Scientist: The target is the spore coat protein U/FanG domain-containing protein from Amnimonas aquatica, possibly just one domain of it: MVDAVVTPNCSISADTLDFGTVTALDREVDGIGRIASTCTRNAAYQISLDNGRYADGNARRMASGNSRVRYELYRDAARSQRWGMRASGEAVTGTGNGQAILTTIYGRVPVQSGMTVGSYADTVVAIISF

The starting binder is a nanobody: QVQLVESGGGSAQPGGSLRLSCAVSGSTSGIFVYGWFRQAPGKQRELVARIRSDDGSTNYADSVKGRFTISRDNGWNTVYLQSNSLKPEDSAVYYCNVLKYIGNGSLAIEYWGQGTQVTVSS

Predicted complex (target, then binder):
């Protein structure tokens, strides 16, 4: 008898989610990004997003020099379900089909004040769990 | 593979202190974040503290700021959580967690310890 073990895996690529240059935030700014994932057929998986490089606690922030702008990432278009860690119930779940699957990241920069004009960015890392 | 073993849990009185340790071993190249999470009965697991390996920067949940301190030894073989001014609300199972890159730095995998119980008397 010949036995083999097939280990689930994924490859992931993601678009940059760009909210643009922040000058004043007297209104919410919404954006979208996409993750393309290709995972082993029939492999159940979860994708978490970490809080990013400039977070304060669980609160995500983008940076421009020493300045910070709060933002958040969501799993749904209504932006009611935060996309965060699996351990907190905030991951996206899926099942691989061996082909690329696009998952939308919904972003929001809420109304806030006190920020400097600039290009704000953060780096968020996707975490795969099987 | 990465192995994480927590220790230092136990019982404390309100206002007391405990120091939790997480021994990190195995294929540790590429770990970029070490962290502590906790889970009380009936609640979701929540972030307590994390520390980044590249610049040593730390981040804490609001509920523990000023009371808990995350630290590590020079080799990142052990990560600590110094838990001071403990409250009954801090009672939970505490888990060590690491994030390790797999690829060009846009994808990671996470590893968890088995947890250590902290019980603070009411």

With each chain numbered sequentially, not by an antibody scheme, how does the binder sit?

Colleague: All the structures and binding effects here are computed, and none is measured. The binder's CDR3 lies along a target strand spanning A126 to S129, with A108 pairing backbone to backbone. CDR2 meets the target loop around R53, F32 in CDR1 touches target V125, and framework residues R45 and W112 rest against target A87.

Scientist: Take R to W at position 50 together with L to I at position 107. The arginine hydrogen-bonds to the backbone of target G52, and the leucine nestles against target I12, A126 and I128.

Colleague: The pair is predicted to impair binding greatly, and no reliable pose emerges. Tryptophan may be too bulky, or isoleucine's earlier branching may fit poorly, but the two effects can't be separated.

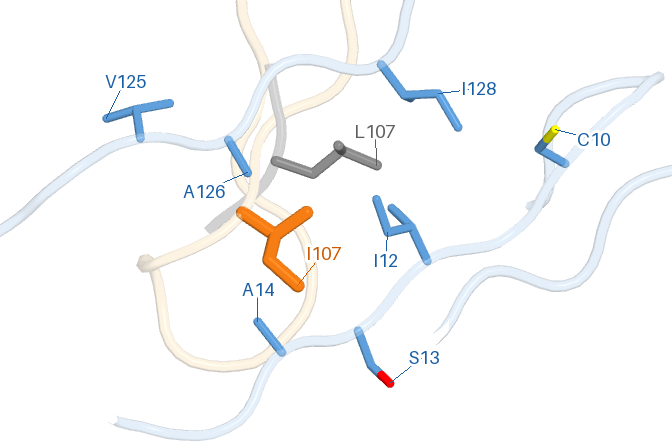
L to I at position 107 near target I12, A126 and I128, with the old side chain gray, the new one orange and target residues blue. Throughout, dashed lines are the polar contacts of just the one model drawn; only those that persist from model to model count as bonds in the text.

Scientist: What about N to Q at position 59? The asparagine touches target D56 and G57 and hydrogen-bonds to the G57 backbone.

Colleague: Predicted binding is sharply reduced, and the binder's placement becomes uncertain. Glutamine keeps the amide but adds a carbon, which may carry it past its backbone partner.

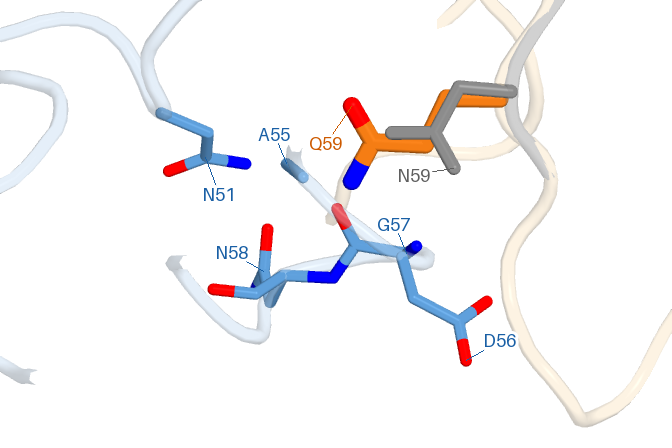
N to Q at position 59, overlaid on the parent's pose near target D56 and G57.

Scientist: In CDR3, the binder's L99 leans on target I127. How does L to V at position 99 fare?

Colleague: Predicted binding drops steeply, with no dependable pose. Valine is also hydrophobic, but perhaps too short to cover I127.

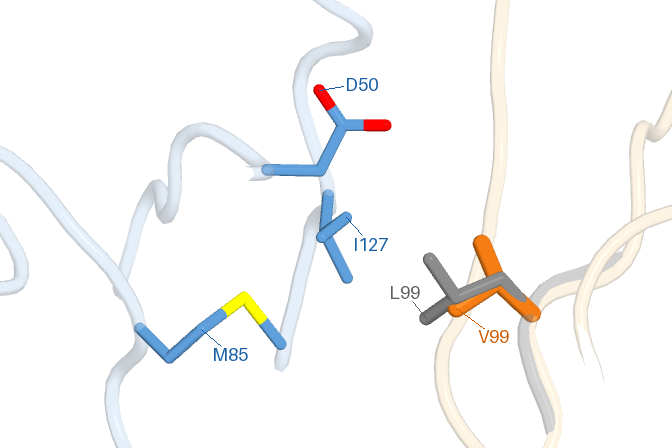
L to V at position 99, overlaid on the parent's pose near target D50, M85 and I127.

Scientist: Suppose we combine D to L at position 55 with L to Y at position 107. The aspartate forms a salt bridge with target R53, and the leucine sits against target I12, A126 and I128.

Colleague: This variant is predicted to impair binding severely and can't be placed with confidence. It removes a charge partner for R53 and brings a large, polar-tipped ring to a hydrophobic patch. Either could be responsible.

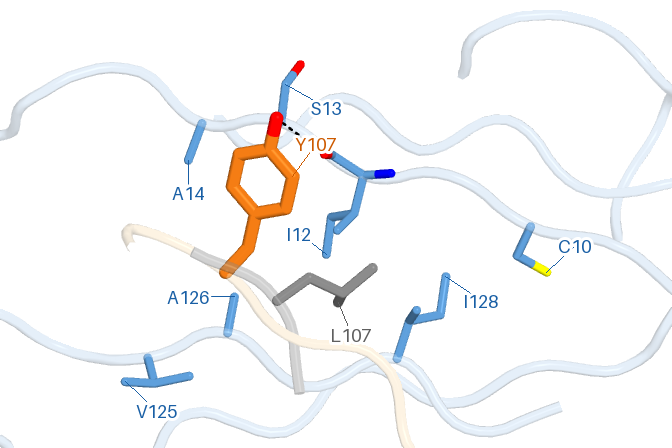
L to Y at position 107, near target I12, A126 and I128.

Scientist: And L to F at position 107 alone, changing only the side chain on that patch?

Colleague: Predicted binding is again much reduced, without a trustworthy pose. Hydrophobicity seems insufficient, and a flat ring may not fit where leucine does.

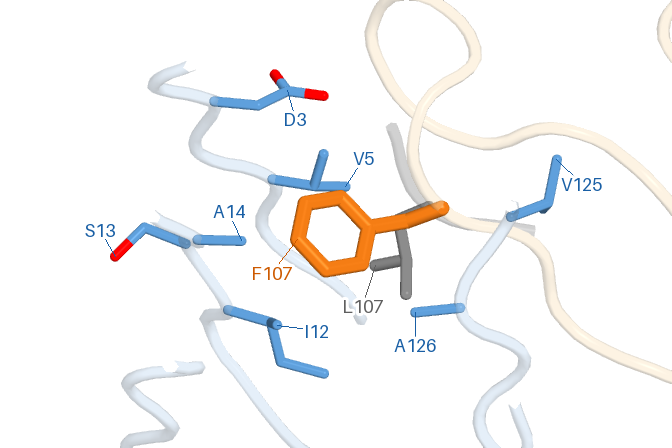
L to F at position 107, near target I12, V125 and A126.

Scientist: What does L to V at position 107 do, against the same three target residues?

Colleague: It too is predicted to impair binding heavily, leaving the pose unresolved. Valine probably lacks the reach. With larger, smaller and differently branched residues all in weaker variants, the patch appears to favor leucine's particular shape.

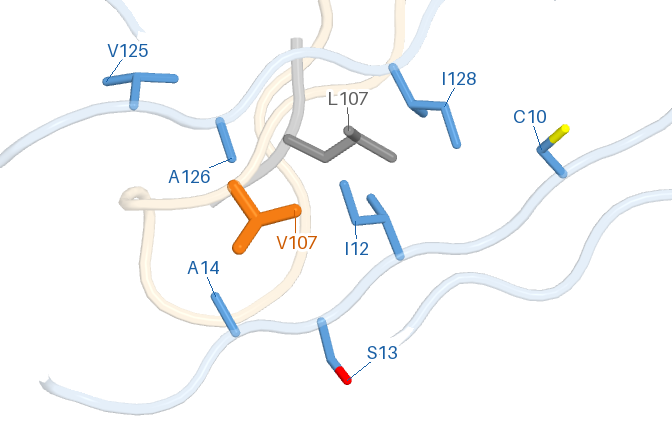
L to V at position 107, near target I12, A126 and I128.

Scientist: Consider N to S at position 59 with I to V at position 109. The asparagine contacts target D56 and G57, while the isoleucine only grazes target I127 and I128.

Colleague: Predicted binding is greatly improved, and this variant becomes the parent sequence. Serine keeps the hydrogen bond to the G57 backbone but gives up the packing, and valine still just brushes I127 and I128. The binder's Q44 also gains contact with target S88. Smaller side chains may let the binder settle better, though these contacts don't explain so large a gain or assign it to either replacement.

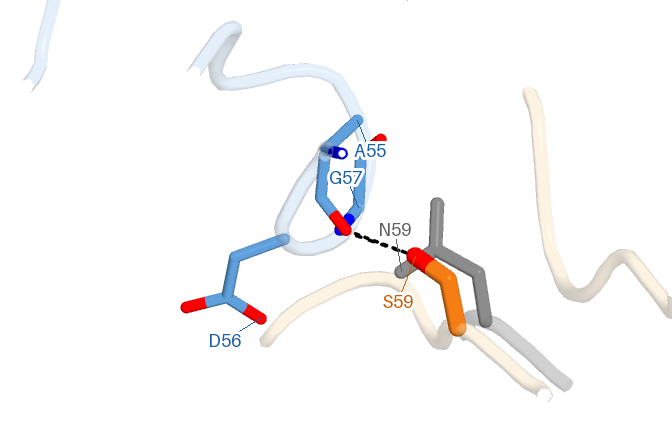
N to S at position 59, near target A55, D56 and G57.

Scientist: The binder's R52 lies against target R53, two positive charges side by side. What happens with R to F at position 52?

Colleague: Predicted binding falls far below that of the parent sequence. Phenylalanine still rests on R53 and removes the like-charge pairing, but the binder's R50 loses a hydrogen bond that it makes to the R53 backbone in the parent. R52 may help organize this region, with the binder's D54 and D55 offsetting the repulsion.

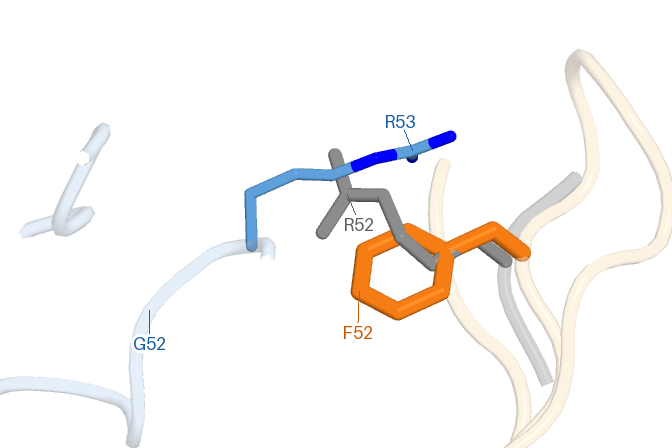
R to F at position 52, beside target G52 and R53.

Scientist: How about R to K at position 52, keeping a positive charge next to target R53?

Colleague: That is predicted to impair binding strongly, and no convincing pose results. Charge alone seems inadequate. Arginine's flat guanidinium group can stack on another arginine and offer several hydrogen bonds, which lysine may be unable to match.

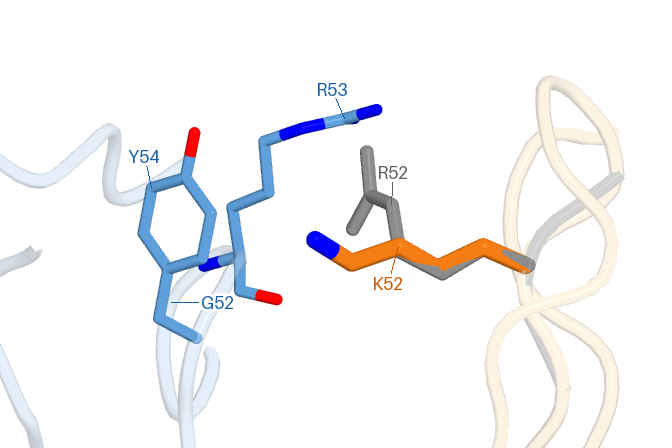
R to K at position 52, overlaid on the parent's pose near target G52, R53 and Y54.

Scientist: What about V to I at position 109, restoring the original residue while keeping S59? The valine makes only glancing contact with target I127 and I128.

Colleague: Predicted binding is substantially reduced, and the pose becomes unreliable. So valine matters, at least alongside S59, although we can't tell whether serine adds anything. Its slight target contact doesn't explain this; the smaller residue might help CDR3 hold its shape.

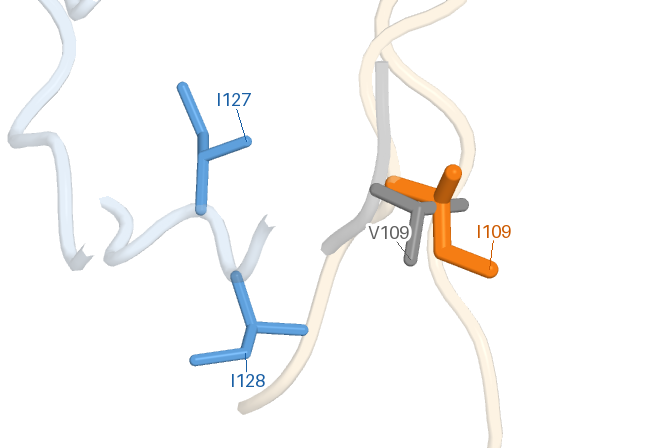
V to I at position 109, overlaid on the parent's pose near target I127 and I128.

Scientist: With R to Q at position 52, a neutral polar residue replaces the arginine lying on target R53. How does that compare?

Colleague: The predicted loss of binding is large, with no well-defined pose. Relieving the apparent repulsion again seems not to make up for losing arginine's shape and bonding capacity.

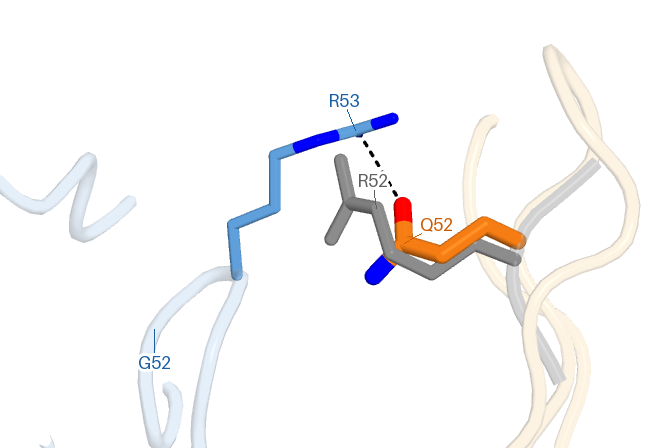
R to Q at position 52, beside target G52 and R53.

Scientist: Take F to L at position 32 plus S to T at position 59. The phenylalanine rests on target V125, and the serine hydrogen-bonds to the backbone of target G57.

Colleague: Together they are predicted to impair binding markedly. The binder shifts, and neither new residue keeps a steady target contact. Its Q44 and R45 lose their hold on target A87 and S88. Meanwhile its Q1 and L107 reach target N9 and S13, respectively, and its S106 pairs with the backbone of target A126. Either losing the ring or adding threonine's methyl could cause the slip.

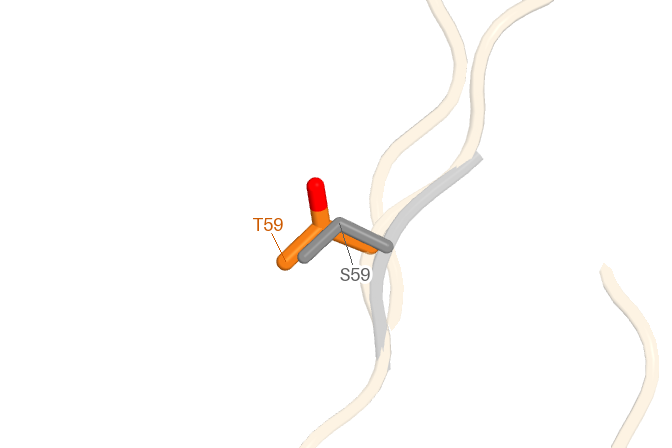
S to T at position 59, with the old binder overlaid on the new pose and no target residue near enough to draw.

Scientist: And F to Y at position 32 by itself, where the ring meets target V125?

Colleague: Predicted binding is improved, so this is now the parent sequence. Tyrosine keeps the V125 contact and adds a hydrogen bond to target D50. The gain probably comes from its hydroxyl finding a polar partner while the ring stays in place.

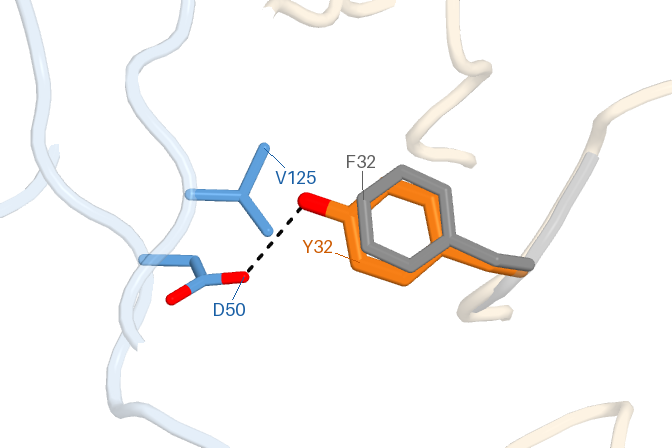
F to Y at position 32, near target D50 and V125.

Scientist: On that background, what does R to N at position 52 do? The arginine still lies against target R53.

Colleague: Predicted binding is far weaker. Asparagine hardly reaches R53, so its short side chain likely forfeits the packing. Length can't be the whole story, since phenylalanine, lysine and glutamine also fall short of arginine.

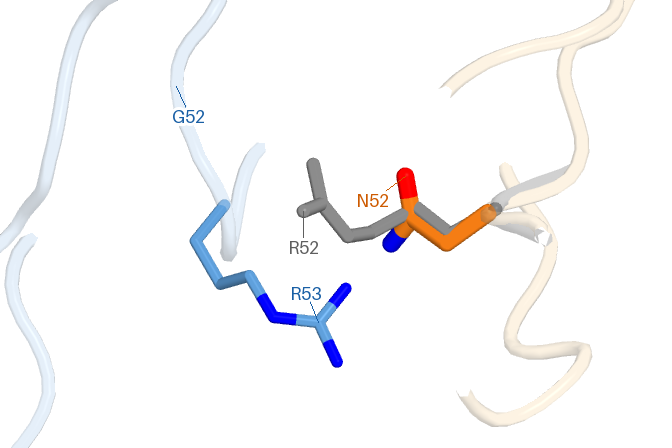
R to N at position 52, beside target G52 and R53.

Scientist: What about R to P at position 50 with A to V at position 108? In this parent the arginine has no consistent target contact, while the alanine's backbone hydrogen-bonds to target A126 and I128.

Colleague: The combination is predicted to impair binding greatly and yields no credible pose. Proline could distort the binder's backbone, or valine could crowd the strand pairing. Neither can be singled out.

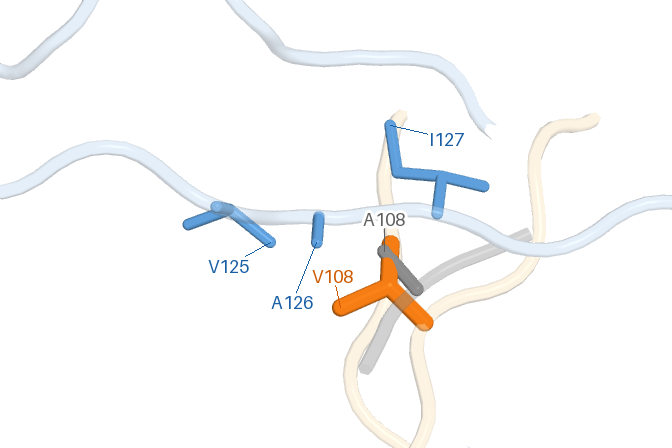
A to V at position 108, near target V125, A126 and I127.

Scientist: Which design comes out best overall?

Colleague: The one carrying F to Y at position 32, N to S at position 59 and I to V at position 109. Its predicted binding is much improved over the start, and its modelled interface is confident: QVQLVESGGGSAQPGGSLRLSCAVSGSTSGIYVYGWFRQAPGKQRELVARIRSDDGSTSYADSVKGRFTISRDNGWNTVYLQSNSLKPEDSAVYYCNVLKYIGNGSLAVEYWGQGTQVTVSS

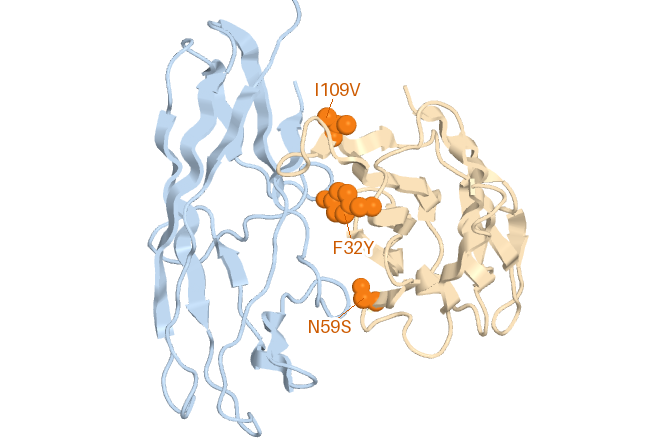
The whole final complex, with the target pale blue, the binder pale orange and side chains that differ from the start as orange spheres.

Scientist: So what does this target want from a binder?

Colleague: The predictions favor a CDR3 that pairs with the target's A126 and I128 backbone through A108, with leucines at 99 and 107 covering the hydrophobic side chains nearby. Valine is preferred to isoleucine at 109, and tyrosine at 32 serves both target V125 and D50. Around target R53, they favor keeping R52, accompanied by the salt bridges from D54 and D55. Serine at 59 is compatible, though it has no steady contact in the final model.

Other modelled contacts are never varied. The binder's Y101 rests on target V125, its E110 engages R86, I127 and S129, and its K65 pairs with D56. Its Q44, R45 and W112 hold target A87 and S88, and its L47 touches G57.

The predictions argue against shortening L99, resizing L107, lengthening 59 to glutamine, or replacing R52 just because it faces a like charge. Even conservative replacements can bring large predicted losses here, while the gains come with modest trimming and one well-placed hydroxyl.